The target was a 2Fe-2S ferredoxin-type domain-containing protein from unclassified Agarivorans.

Target sequence: MANCYRVSIAGKVFTVEPQQTILQAALSHGISWPYRCQQGGCCSCLARRTSGEIDYQGMAPMLSEREQAEGWFVACLASAKSDLSVSLEG

Starting minibinder: GLSLAELRRIKEETFVDLERMLREHPQLAKYRKELRNLIEEVHRFKVKNPGASRKQLYKIIIDALEKLGLSMKNKAIIKELFASYVNKLLQ

Computed backbone of the complex, before any changes:
Amino acid sequence: MANCYRVSIAGKVFTVEPQQTILQAALSHGISWPYRCQQGGCCSCLARRTSGEIDYQGMAPMLSEREQAEGWFVACLASAKSDLSVSLEG
Amino acid sequence: GLSLAELRRIKEETFVDLERMLREHPQLAKYRKELRNLIEEVHRFKVKNPGASRKQLYKIIIDALEKLGLSMKNKAIIKELFASYVNKLLQ
């Protein structure tokens, strides 16, 4: 059985599997999430986490250290390392 | 690796993409000169460093955009243009 994390957003909750991107998980659960390419490198899938940890698995987001410290992440590259609380509005 | 001619073609395509972006997002038109200069800066770096990594190219873009005082929404629009440019440079 694969370990899963829970992502909460706007009162909804969905699960994400290890190595699955947060965007892939959201879309597979019918969650409306802005995106364009789904192939990494784009910023259309920006969101901000208020709690929890993410992992880019060696990939590089186009976000400054300050933006990342403020909780911004690109969902098409990020996987969860813990349960997450997320806002799409910033 | 990409030849100099190919790098110039990608740069010219990106100038065209920039003008489309500015037409679609007129609030950004005041940054046209800075954004054109940034495209040139990325181009020069890639020419001088054929093995440039995605992280290295992104840092150039990140640092330049931080100087402009843009909202996260406006930065995201610009970053989409530059992500496309970087993808072409690293194909």
């Amino acid at each position: 059985m694969a370990n899963c994390y829970r992502v909460s957003i706007a009162g909804k909750v969905f699960t994400v599997e290890p190595q699955q991107t947060i965007l892939q998980a959201a879309l597979s659960h019918g969650i409306s999430w802005p995106y364009r390419c789904q192939q990494g490198g784009c910023c259309s899938c920006l969101a901000r986490r208020t709690s929890g940890e993410i992992d880019y698995q060696g990939m590089a987001p186009m976000l400054s250290e300050r933006e990342q410290a403020e909780g911004w992440f690109v969902a098409c590259l990020a996987s969860a390392k813990s349960d997450l609380s997320v806002s799409l509005e910033g | 690796g990409l030849s100099l001619a190919e790098l110039r073609r990608i740069k010219e395509e990106t100038f065209v993409d920039l003008e489309r972006m500015l037409r679609e997002h007129p609030q950004l038109a005041k940054y046209r000169k800075e954004l054109r200069n940034l495209i040139e800066e990325v181009h020069r770096f890639k020419v001088k460093n054929p093995g440039a990594s995605r992280k290295q190219l992104y840092k150039i873009i990140i640092d330049a955009l931080e100087k402009l005082g843009l909202s996260m929404k406006n930065k995201a629009i610009i970053k989409e243009l530059f992500a496309s440019y970087v993808n072409k440079l690293l194909q």

All structures and effects on binding described here were computed, not measured.

The first mutant, with proline in place of binder Leu2, valine in place of Ala76 and serine in place of Ala83, ranked higher than the starting design. On helix 4, Val76 settled against target Cys43, which alanine had only grazed, so the larger nonpolar group may have filled a gap. Ser83 kept alanine's contacts with target Gly41 and Cys42, while loop position 2 made no lasting contact. Binder Glu80 stopped packing against target Arg36. No mutation could be credited alone, and all three passed into the reference, the best design so far.

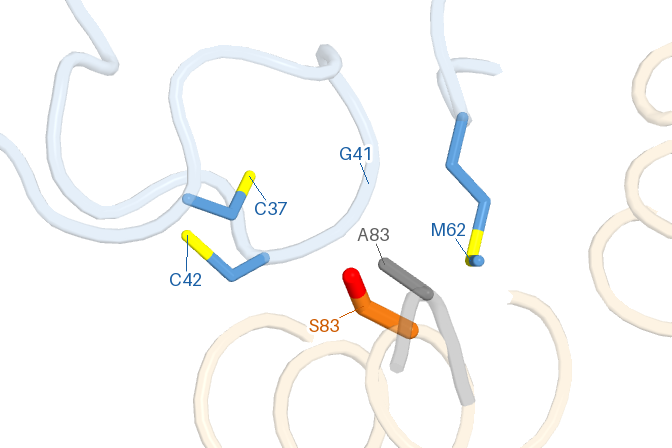
Serine in place of binder Ala83, with the old side chain gray, the new one orange and target Cys37, Gly41, Cys42 and Met62 blue. Each close-up shows one of several predicted models, with close polar atoms joined by dashes; the text follows the consensus of the predictions, so the two can differ.

Tyrosine in place of binder Arg54, with tryptophan in place of Lys79, ranked lower. On helix 3, Tyr54 gave up arginine's hydrogen bond to target Gln39 and only brushed Ala60. Trp79 touched target Cys43 and Met62 and hydrogen-bonded to the Gly41 backbone, but lost lysine's salt bridge to Glu67 and its bond to the Met62 backbone. Binder Lys75 took over that bond, yet binder residues 58, 61 and 66 each lost a contact, suggesting that the bulky rings disturbed the fit.

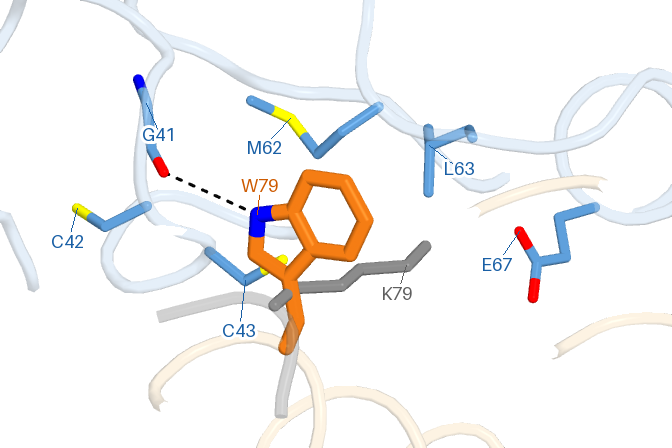
Tryptophan in place of binder Lys79, with target Gly41, Cys42, Cys43, Met62, Leu63 and Glu67.

With asparagine in place of binder Lys75, the design ranked far worse, and the complex could not be modelled reliably. Lysine had reached from helix 4 to form a salt bridge with target Glu67. Asparagine is shorter and neutral, so this lone mutation suggested that the charge pair mattered greatly.

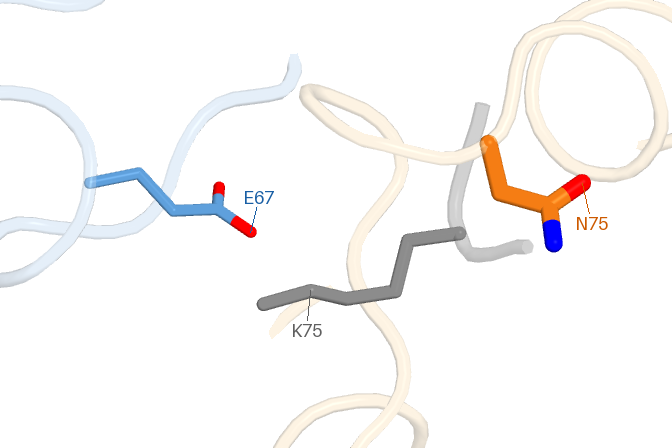
Asparagine in place of binder Lys75, overlaid on the earlier design's pose, with target Glu67.

A mutant with serine in place of binder Arg54 and phenylalanine in place of both Ile62 and Met72 ranked far lower, with no dependable binding geometry. In the reference, Arg54 had bonded to target Gln39, Ile62 had rested on the target's Met62–Ser64 loop, and Met72, on helix 4, had lain against target Leu46, Glu67 and Trp72. Rigid rings may have crowded those surfaces, but the effects could not be separated.

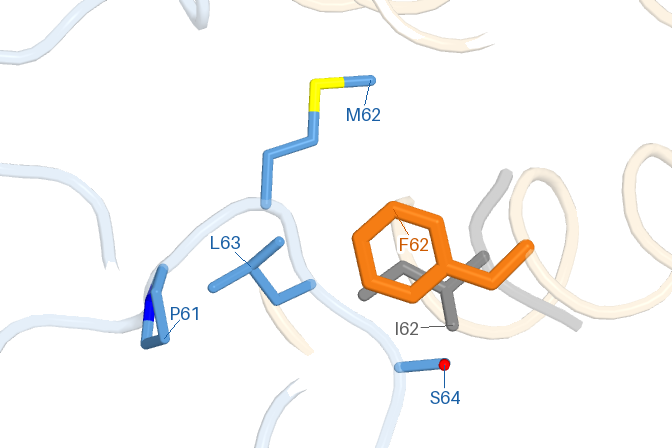
Phenylalanine in place of binder Ile62, with target Pro61, Met62, Leu63 and Ser64.

Valine in place of both binder Tyr58 and Met72 also ranked far worse and left the binder's placement uncertain. From helix 3, the tyrosine had covered target Gly41, Ala60, Pro61 and Met62 and hydrogen-bonded to the Gln39 backbone. Valine probably lacked the reach to replace either that ring or the long methionine.

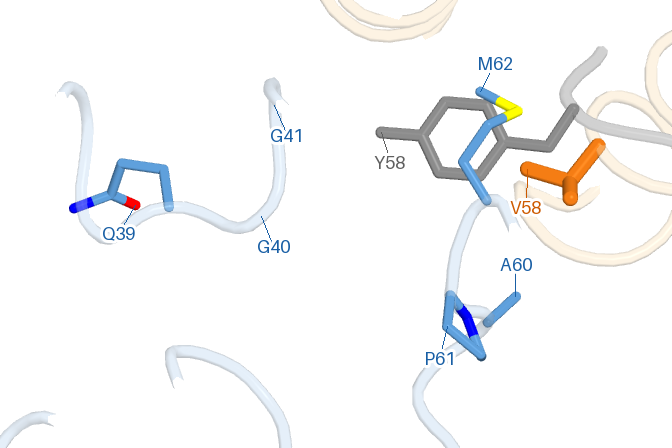
Valine in place of binder Tyr58, with target Gln39, Gly40, Gly41, Ala60, Pro61 and Met62.

Proline in place of binder Ile62 was predicted to bind better and joined the reference. It touched target Met62, Leu63 and Ser64 just as isoleucine had, and binder Glu66 gained packing against target Arg66. Proline usually strains a helix, but here its compact nonpolar ring may have let helix 3 sit more snugly against the target loop.

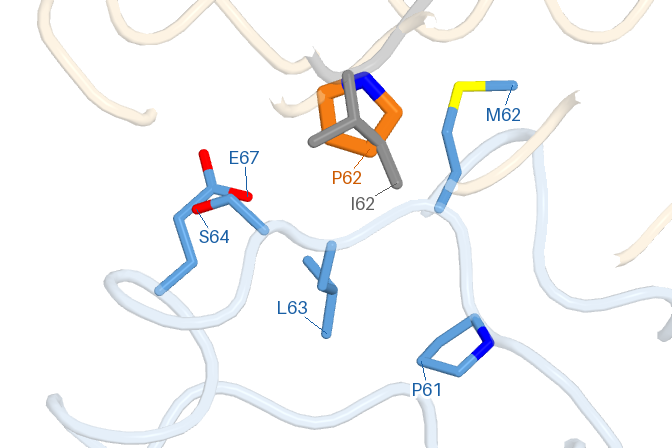
Proline in place of binder Ile62, with target Pro61, Met62, Leu63, Ser64 and Glu67.

Leucine in place of both binder Lys55 and Tyr58 ranked far lower. Leu55 kept lysine's contact with target Ala60, but Leu58 held only target Met62, losing Gly41 and Pro61. New contacts from binder Lys79 to target Cys43 and from Ser83 to the target's Gly41 backbone did not compensate. Loss of the broad ring was the likelier cause, though it was not isolated.

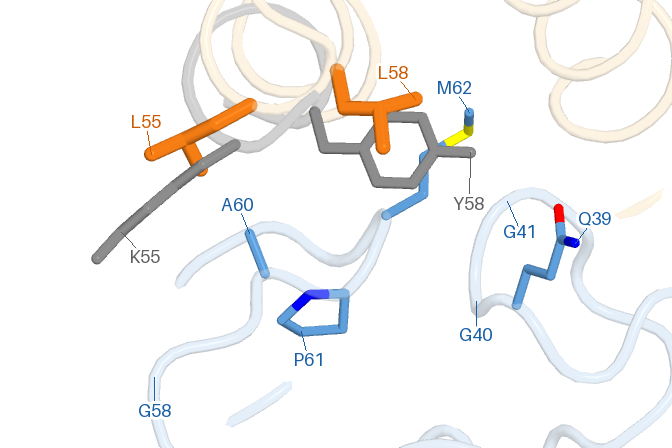
Leucine in place of binder Lys55 and Tyr58, with target Gln39, Gly40, Gly41, Gly58, Ala60, Pro61 and Met62.

Aspartate in place of binder Asn37 left the ranking essentially unchanged and was not kept. Neither residue at this helix 2 position engaged the target, which probably explained why the added charge mattered so little.

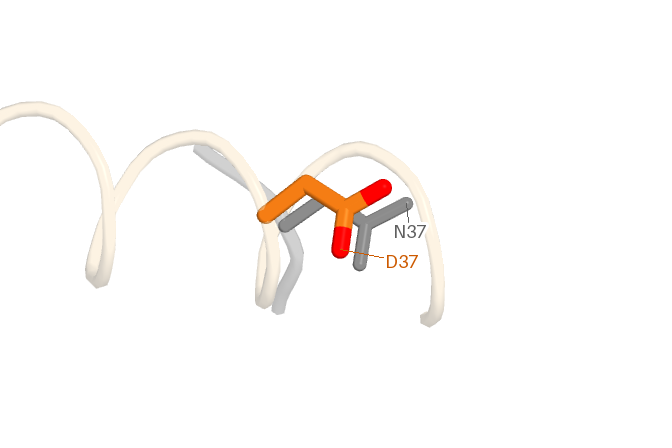
Aspartate in place of binder Asn37, with no target residue near enough to draw.

The mutant with aspartate in place of binder Pro62 and arginine in place of Lys79 was predicted to bind far worse. Asp62 kept proline's contacts and added a hydrogen bond to the target's Leu63 backbone. Arg79 preserved lysine's interactions and also touched target Cys43, while binder Lys75 came near the like-charged target Arg66. The contacts hardly explained so large a drop, although partly burying a carboxylate may have been costly.

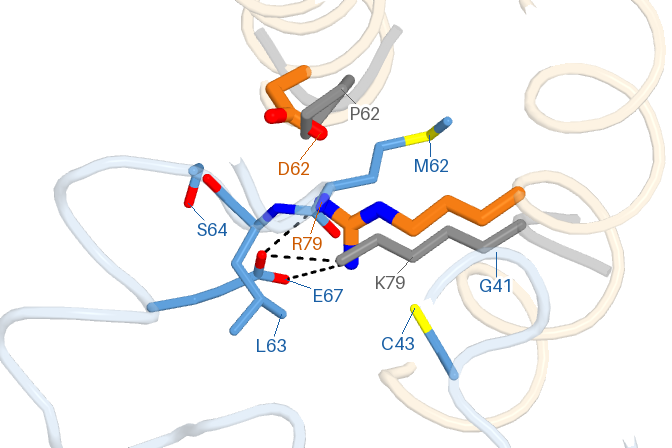
Aspartate in place of binder Pro62 and arginine in place of Lys79, with target Gly41, Cys43, Met62, Leu63, Ser64 and Glu67.

Alanine in place of binder Arg54, with phenylalanine in place of Tyr58, ranked worse. Arginine had by then only skimmed target Gln39, and alanine made no lasting contact. Phe58 retained target Gly41 and Met62 but traded Pro61 for Ala60. Binder Lys79 and Ser83 again picked up target Cys43 and the Gly41 backbone, respectively. Tyrosine's hydroxyl may have helped position the ring.

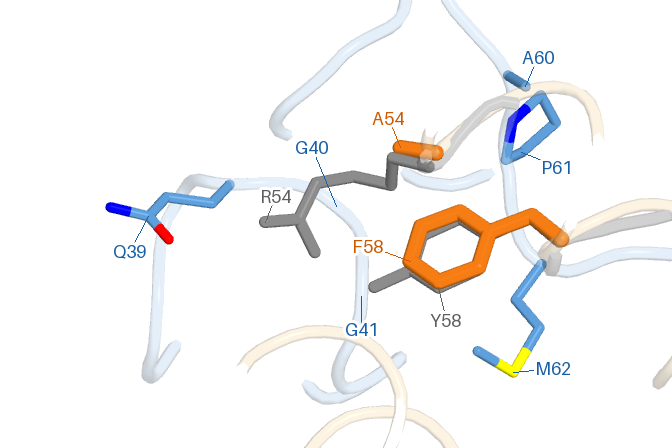
Alanine in place of binder Arg54 and phenylalanine in place of Tyr58, with target Gln39, Gly40, Gly41, Ala60, Pro61 and Met62.

Leucine in place of binder Glu66, on helix 3, ranked lower. Glutamate had hydrogen-bonded to target Ser64 and formed a salt bridge with Arg66, whereas leucine merely leaned on that arginine. Those polar interactions apparently outweighed any repulsion from nearby target Glu67.

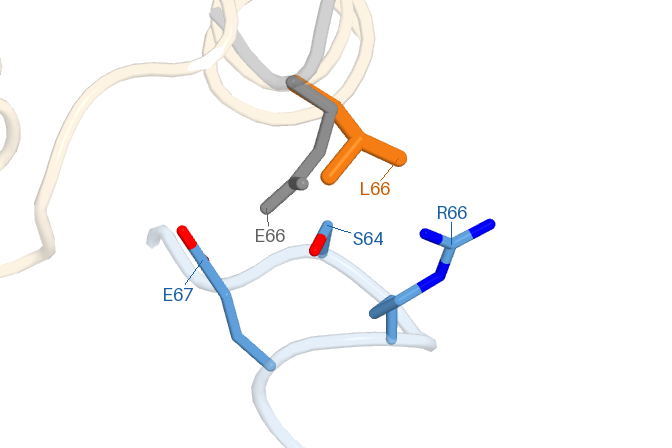
Leucine in place of binder Glu66, with target Ser64, Arg66 and Glu67.

A mutant with alanine in place of binder Arg54, lysine in place of Glu80 and phenylalanine in place of Asn87 ranked about level with the reference, which stayed. On helix 4, Lys80 lost the salt bridge to target Arg36 but still touched Cys42. Phe87, like asparagine, only grazed target Gln39, and Ala54 made no stable contact. Unless the effects cancelled, the bridge and Arg54 were dispensable, which pointed to Phe58 as the source of the earlier drop with Ala54.

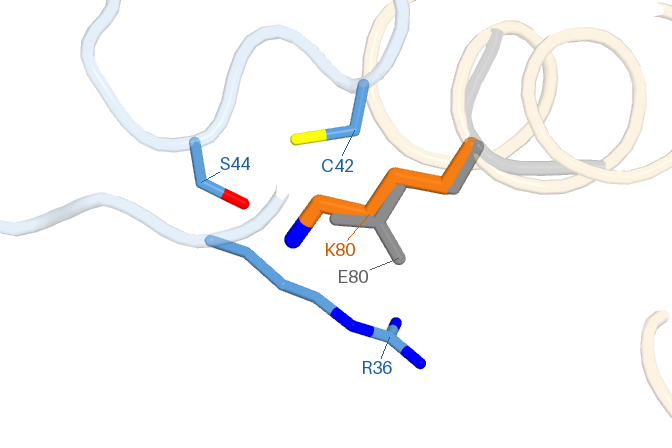
Lysine in place of binder Glu80, with target Arg36, Cys42 and Ser44.

Asparagine in place of each of binder His25, Gly51 and Pro62 was predicted to bind worse. Loop positions 25 and 51 had no persistent target contact before or after, and Asn62 touched the same three target residues as proline. The contacts gave no explanation, though a polar group at 62 may again have suited the site poorly.

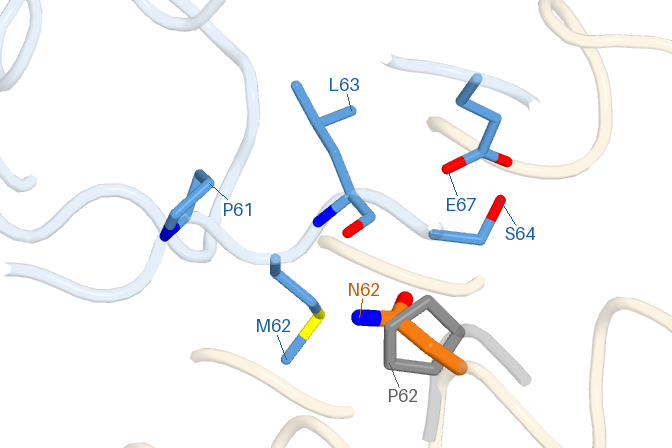
Asparagine in place of binder Pro62, with target Pro61, Met62, Leu63, Ser64 and Glu67.

Arginine in place of binder Tyr58, with glutamate in place of Lys79, ranked far lower and yielded no trustworthy model of the complex. Arginine brought charge to a largely nonpolar patch. Glutamate could neither donate lysine's hydrogen bond to the target's Met62 backbone nor pair with Glu67, which it would be expected to repel. Either mutation might have been enough.

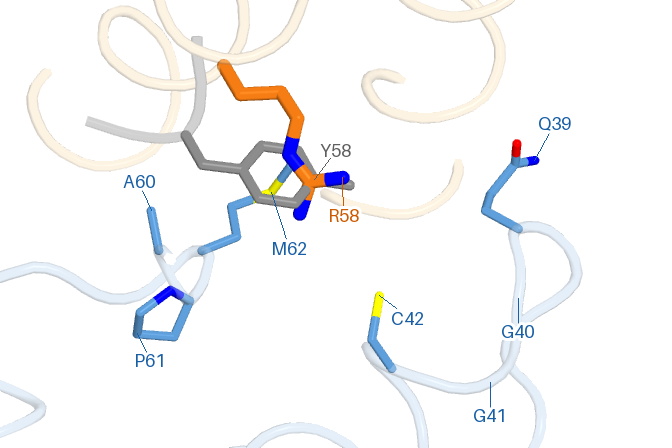
Arginine in place of binder Tyr58, with target Gln39, Gly40, Gly41, Cys42, Ala60, Pro61 and Met62.

With isoleucine in place of binder Tyr58 and tyrosine in place of Glu80, the design ranked worse. Ile58 touched only target Met62, as leucine had. Tyr80 kept target Cys42 and lay against Arg36 without the salt bridge. The reduced coverage at 58 was a plausible cause, though not separable from the other mutation.

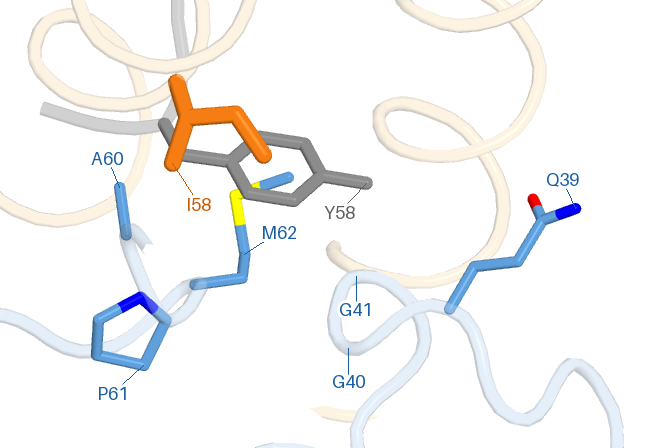
Isoleucine in place of binder Tyr58, with target Gln39, Gly40, Gly41, Ala60, Pro61 and Met62.

Asparagine in place of binder Gly51, with glutamine in place of Glu80, ranked higher, and both entered the reference. Position 51 remained out of steady contact. Gln80 still touched target Cys42 but lost the salt bridge to Arg36, and binder Glu66 lost its bridge to target Arg66. The contacts did not account for the gain, and neither mutation was tested alone.

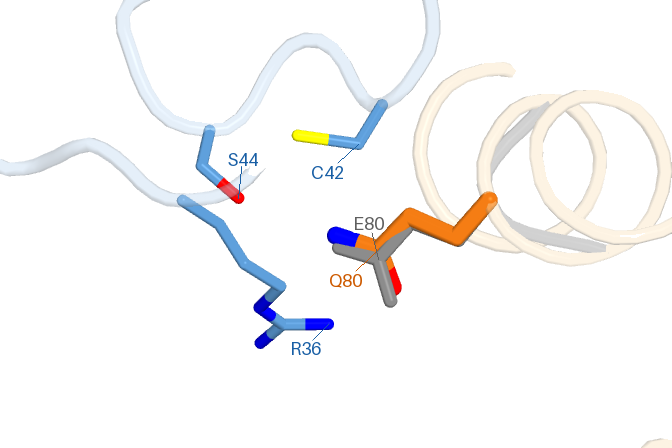
Glutamine in place of binder Glu80, with target Arg36, Cys42 and Ser44.

That mutant was the best overall. Carrying Pro2, Asn51, Pro62, Val76, Gln80 and Ser83, it ranked far higher than the start, and its interface was predicted with confidence.

Final sequence: GPSLAELRRIKEETFVDLERMLREHPQLAKYRKELRNLIEEVHRFKVKNPNASRKQLYKIIPDALEKLGLSMKNKVIIKQLFSSYVNKLLQ

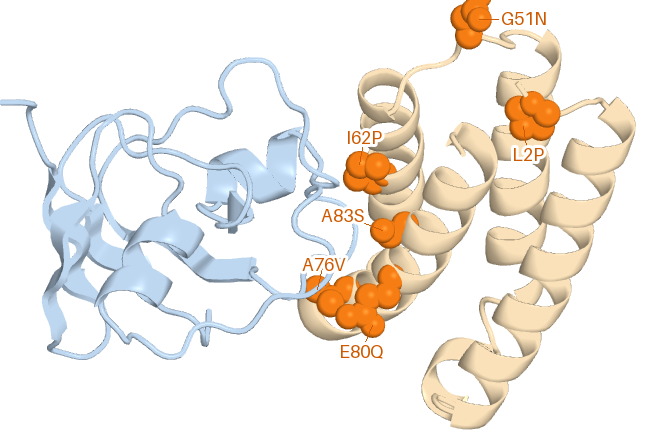
The final complex, with the target pale blue, the binder pale orange and side chains that differ from the start as orange spheres.

The predictions favored a binder that gripped the target's Ala60–Glu67 stretch and Gly41–Cys43 loop with helices 3 and 4. On helix 3, that meant tyrosine at 58 spanning target Gly41 and Ala60–Met62, compact proline at 62, and glutamate at 66 bonding to target Ser64, with Lys55 and Ile61 touching target Ala60 and Met62, respectively. On helix 4, it meant lysines at 75 and 79 paired with target Glu67, methionine at 72 against target Leu46 and Trp72, and valine at 76 and serine at 83 beside the target's cysteines. Position 80 tolerated different polar residues and appeared not to need a salt bridge.

The clearest mutations to avoid, each tested alone, were neutral asparagine at binder position 75 and nonpolar leucine at 66. The predictions also disfavored every replacement tried for binder Tyr58, Met72 and Lys79, and polar or aromatic residues at 62, though that evidence came only from combined mutations.